Engineer: The target is gamma-glutamylcyclotransferase from Gammaproteobacteria: MLLDNRLFVYGTLAPNQPNARILAPLAGNWQPATVIGTVHPEGWGATMGYPAIKLIGTDSVKGFLLESPDLPAFWDELDEFEGADYRRVEVTAYPENGDAVQSFIYALNDQR

The starting minibinder is: QKSEKEERIERKKEIAKRFLEFNPDVFESFFKNGSLDSFSDEDKDLIIFFLRLLFSILYEESQ

Analyst: All structures and binding effects here come from computation rather than measurement.

Engineer: In binder helix 3, Glu42 touches target Pro18, and Phe49 contacts target Ile22, Phe74, Glu77, Leu78 and Phe81. Glu42→Leu with Phe49→Tyr would impair recognition. True?

Analyst: True, predicted recognition is impaired. Leu42 keeps Pro18 and adds a backbone hydrogen bond to target Arg21, but Tyr49 loses Phe74 and Leu78. A hydroxyl may suit this largely hydrophobic patch poorly.

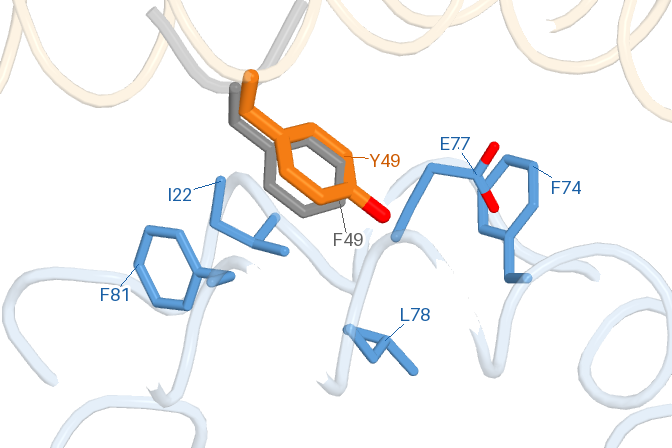
Phe49→Tyr, old side chain gray and new orange, with target Ile22, Phe74, Glu77, Leu78 and Phe81 in blue. Here and below, any dashes link polar atoms that lie close in one sampled model; the discussion ignores those that don't recur across predictions.

Engineer: In binder helix 1, Ile15 touches target Asp70 and Phe74, and Phe22 touches target Ala24 and Pro25. Is Ile15→His with Phe22→Leu deleterious?

Analyst: Yes, it is predicted to be. Leu22 keeps both partners, while His15 trades Asp70 for target Pro25 and Leu26. Binder Phe19 and Phe49 lose Phe74, so the polar histidine may unsettle that hydrophobic cluster.

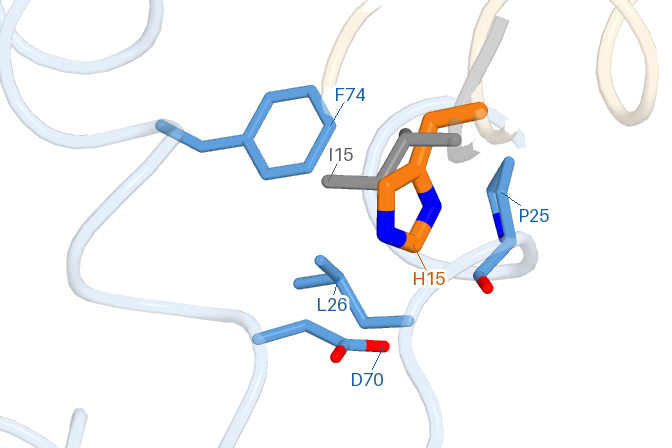
Ile15→His with target Pro25, Leu26, Asp70 and Phe74.

Engineer: Binder Ser3, in helix 1, has no lasting target contact. What does Ser3→Thr do to the strength of the complex?

Analyst: Nothing notable is predicted. Threonine also stays clear of the target.

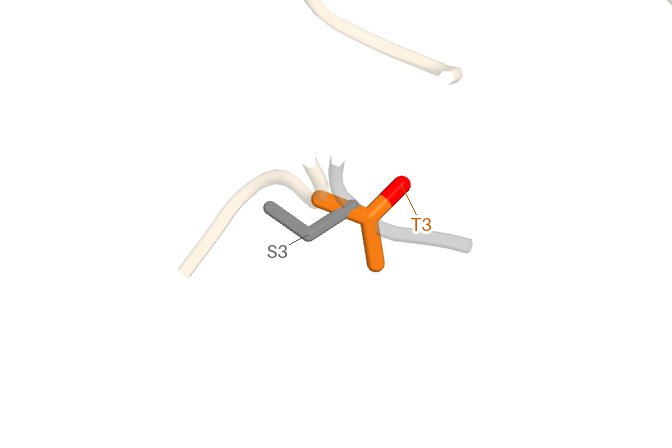
Ser3→Thr, with no target residue close enough to show.

Engineer: In binder helix 1, Lys12 touches target Ala73 and forms a salt bridge with target Glu77. Binder Arg18 bridges to target Asp70 and lies against target Pro25, hydrogen-bonding its backbone. Tag Lys12→Arg with Arg18→Trp: better, worse or tie.

Analyst: Far worse, as modelled. Arg12 keeps its partners and adds a hydrogen bond to Ala73's backbone. Trp18 still touches Pro25 but loses both polar interactions, a plausible cost.

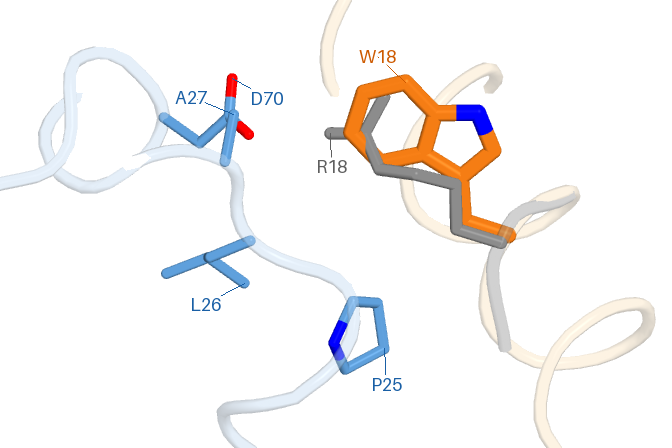
Arg18→Trp with target Pro25, Leu26, Ala27 and Asp70.

Engineer: Binder Leu53, in helix 3, touches target Phe74 and Glu77. Does Leu53→Val, paired with the same Lys12→Arg, improve or worsen binding?

Analyst: It worsens predicted binding. Both positions keep their partners, and Arg12 again bonds to target Ala73, which binder Arg8 leaves. The shorter valine may fit less snugly, but neither substitution is isolated.

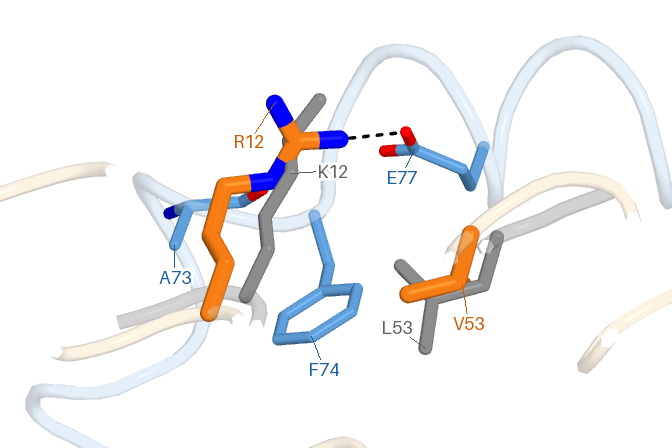
Lys12→Arg and Leu53→Val with target Ala73, Phe74 and Glu77.

Engineer: Lys12→Thr, replacing that lysine beside target Ala73 and Glu77, would impair recognition. True?

Analyst: True, in the prediction. Thr12 only grazes Ala73, and binder Leu53 and Ser56 lose Glu77. Short, neutral threonine cannot form the salt bridge, which probably matters here.

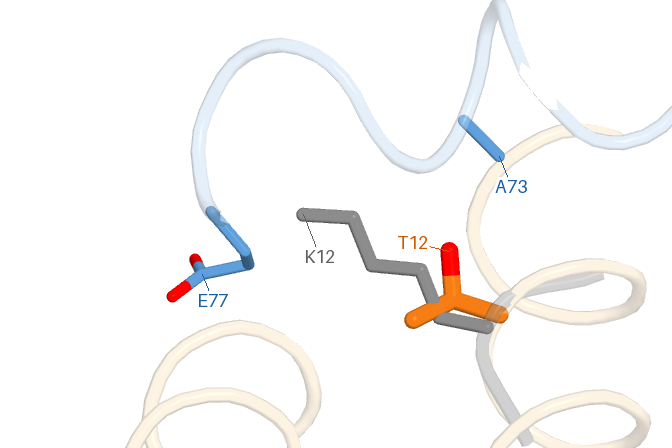
Lys12→Thr with target Ala73 and Glu77.

Engineer: Is Glu42→Leu alone, where the binder meets target Pro18, deleterious?

Analyst: No, it is computed to be neutral. Leu42 keeps Pro18 and again makes the backbone hydrogen bond to target Arg21. That points to Phe49→Tyr as the first variant's liability.

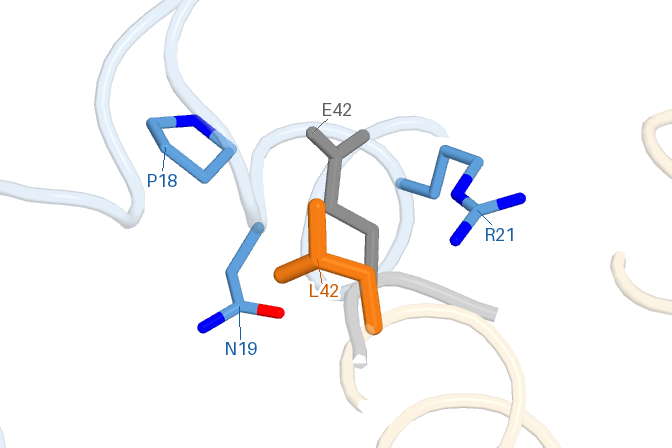
Glu42→Leu with target Pro18, Asn19 and Arg21.

Engineer: Binder Val26, in helix 2, just brushes target Arg21. What does Val26→Leu do to the complex?

Analyst: Its predicted strength hardly changes. Leu26 remains marginal to the interface, although binder Leu46 gains contact with target Ile22.

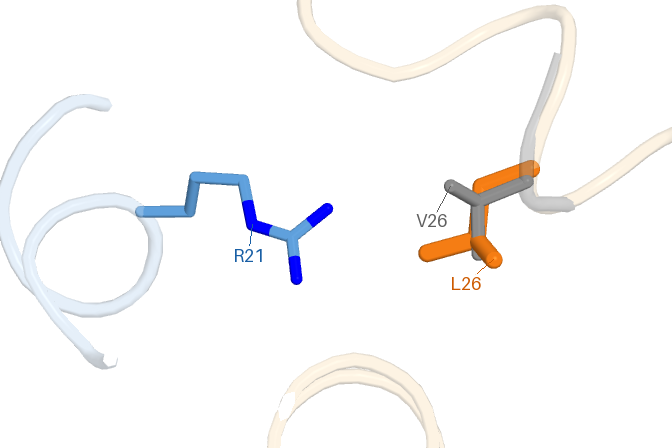
Val26→Leu with target Arg21.

Engineer: Binder Phe19, in helix 1, rests against target Ile22, Pro25 and Phe74. Is Phe19→Trp, with Glu42→Arg beside target Pro18, better, worse or a tie?

Analyst: Much worse, by prediction. Arg42 keeps Pro18, but Trp19 and binder Leu53 both lose Phe74. The larger ring may fit poorly, or the arginine may be unwelcome near target Arg21; this pair cannot separate them.

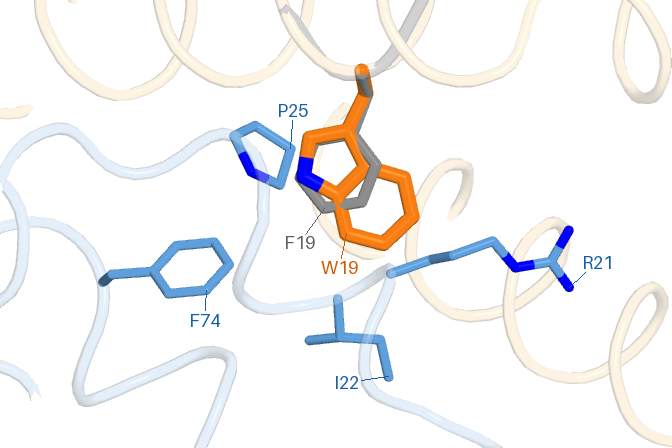
Phe19→Trp with target Arg21, Ile22, Pro25 and Phe74.

Engineer: Binder Leu53 touches target Phe74 and Glu77, and Ser56, one turn along, hydrogen-bonds that glutamate. Does Leu53→Phe with Ser56→Asn improve or worsen binding?

Analyst: Neither; the prediction looks neutral. Both replacements keep those interactions, while binder Phe49 loses target Leu78 and binder Arg8 loses target Ala73. There seems to be room for a ring at 53.

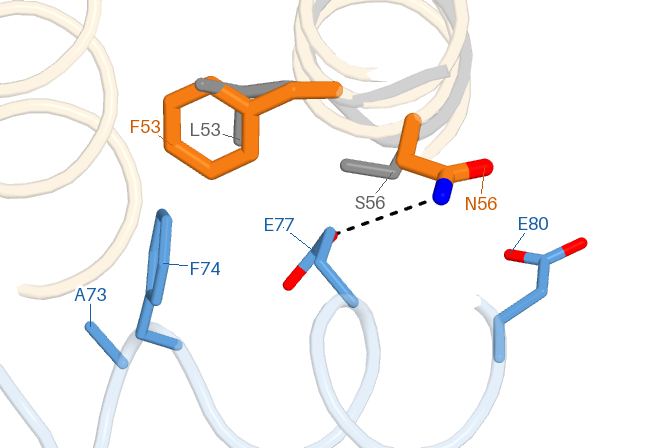
Leu53→Phe and Ser56→Asn with target Ala73, Phe74, Glu77 and Glu80.

Engineer: Phe19→Met with Phe22→Ala, removing two binder rings that touch target Pro25, would impair recognition. True?

Analyst: Not true; predicted recognition stays steady. Met19 keeps target Ile22 and Pro25 but loses Phe74, and Ala22 makes no lasting contact. Binder Ile15 gains target Leu26. The ring at 22 appears dispensable here.

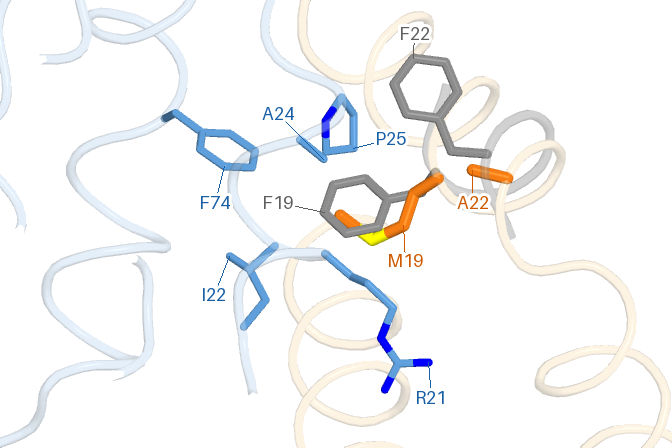
Phe19→Met and Phe22→Ala with target Ile22, Ala24, Pro25 and Phe74.

Engineer: Is Phe19→Val, at the position facing target Ile22, Pro25 and Phe74, deleterious together with Glu42→Leu beside target Pro18?

Analyst: Yes, as modelled. Val19 reaches only Pro25, and binder Phe49 loses target Leu78. Leu42 repeats its earlier contacts and is neutral alone, so the short, branched valine is the likelier cause.

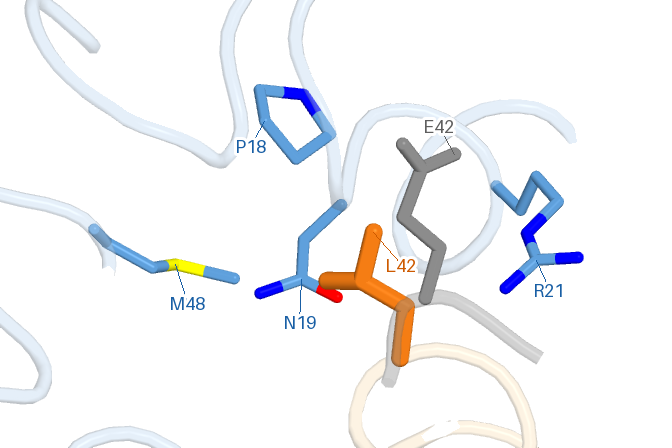
Glu42→Leu with target Pro18, Asn19, Arg21 and Met48.

Engineer: Binder Phe22 lies against target Ala24 and Pro25, while binder Leu54, in helix 3, has no steady target partner. What do Phe22→Leu and Leu54→Ile do to the strength of the complex?

Analyst: Nothing notable is expected. Leu22 keeps both contacts and Ile54 gains none, though binder Leu53 loses target Phe74. This suggests Ile15→His is the damaging half of the second variant.

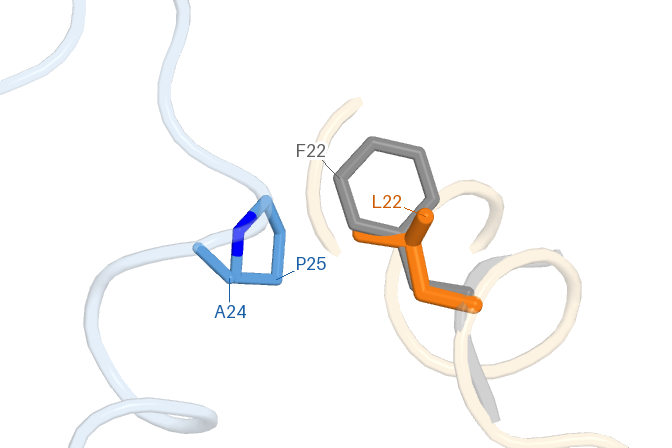
Phe22→Leu with target Ala24 and Pro25.

Engineer: Binder Asp45, in helix 3, hydrogen-bonds target Asn19 and touches target Phe81. Tag Asp45→Asn: better, worse or tie.

Analyst: Better in the prediction, so it replaces the starting sequence as the working design. Asn45 makes the same contacts, which leaves the gain unexplained. Perhaps a neutral amide is easier to bury beside Phe81 than a carboxylate.

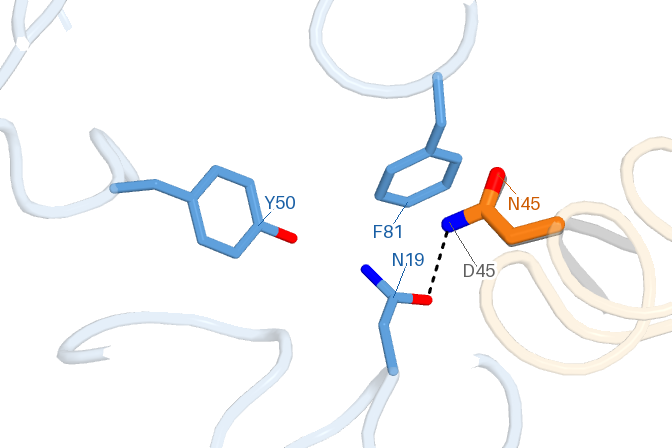
Asp45→Asn with target Asn19, Tyr50 and Phe81.

Engineer: In this working design, Phe19 still touches target Ile22, Pro25 and Phe74. Can you tell me whether Phe19→Met improves or worsens binding?

Analyst: Neither is predicted, so Phe19 stays. Met19 retains only Pro25, just as valine does, so these contacts don't explain their different outcomes. Methionine's length and flexibility may fill the space better.

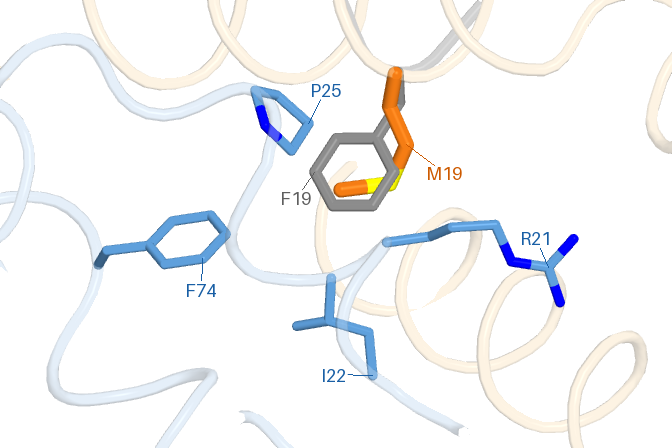
Phe19→Met with target Arg21, Ile22, Pro25 and Phe74.

Engineer: Binder Asn23, in a loop, scarcely reaches target Arg21, and binder Leu53 now touches only target Glu77. Asn23→Phe with Leu53→Phe would impair recognition. True?

Analyst: Not true; predicted recognition improves, and both join the working design. Phe23 lies against target Arg21 and Ala24, and Phe53 reaches target Phe74 as well as Glu77. Binder Ile15 and Leu46 gain target Leu26 and Ile22, respectively. Broader nonpolar packing probably helps, though neither ring can take sole credit.

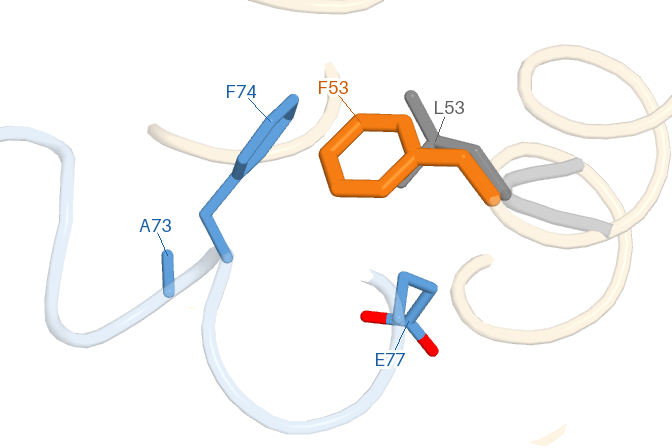
Leu53→Phe with target Ala73, Phe74 and Glu77.

Engineer: Which design is best overall?

Analyst: The one carrying Asn23→Phe, Asp45→Asn and Leu53→Phe, predicted to bind far better than the start, with a confidently modelled interface: QKSEKEERIERKKEIAKRFLEFFPDVFESFFKNGSLDSFSDEDKNLIIFFLRFLFSILYEESQ

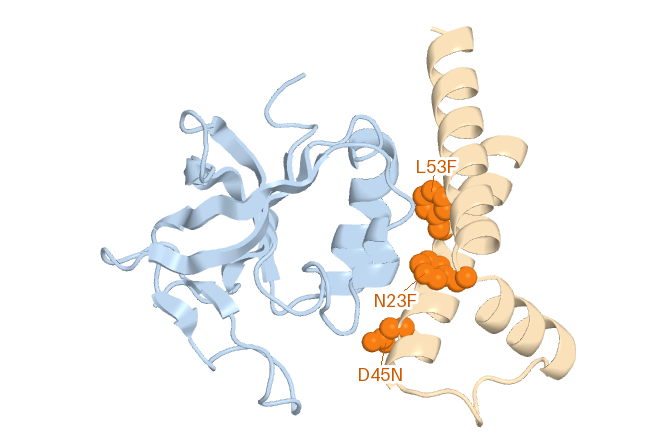
The final complex, target pale blue and binder pale orange, with side chains that differ from the start as orange spheres.

Engineer: What does this target want from a binder?

Analyst: The predictions favor hydrophobic side chains over target Ile22, Pro25, Phe74, Leu78 and Phe81: on the binder, isoleucine at 15, phenylalanine or methionine at 19, and phenylalanine at 49, extended by phenylalanines at 23 and 53 together.

Around that core, they favor neutral Asn45 facing target Asn19, and Arg18 pairing with target Asp70. Binder position 12 prefers lysine to threonine, although its salt bridge is absent from the final model. Binder positions 3, 22, 26 and 54 appear tolerant of the substitutions tried, and 42 accepts leucine.

The predictions argue against threonine at 12 and, by inference from pairs, histidine at 15, valine at 19 and tyrosine at 49. Tryptophan at 18 or 19, arginine at 12 or 42, and valine at 53 appear only in losing pairs, so they merit caution without individual blame.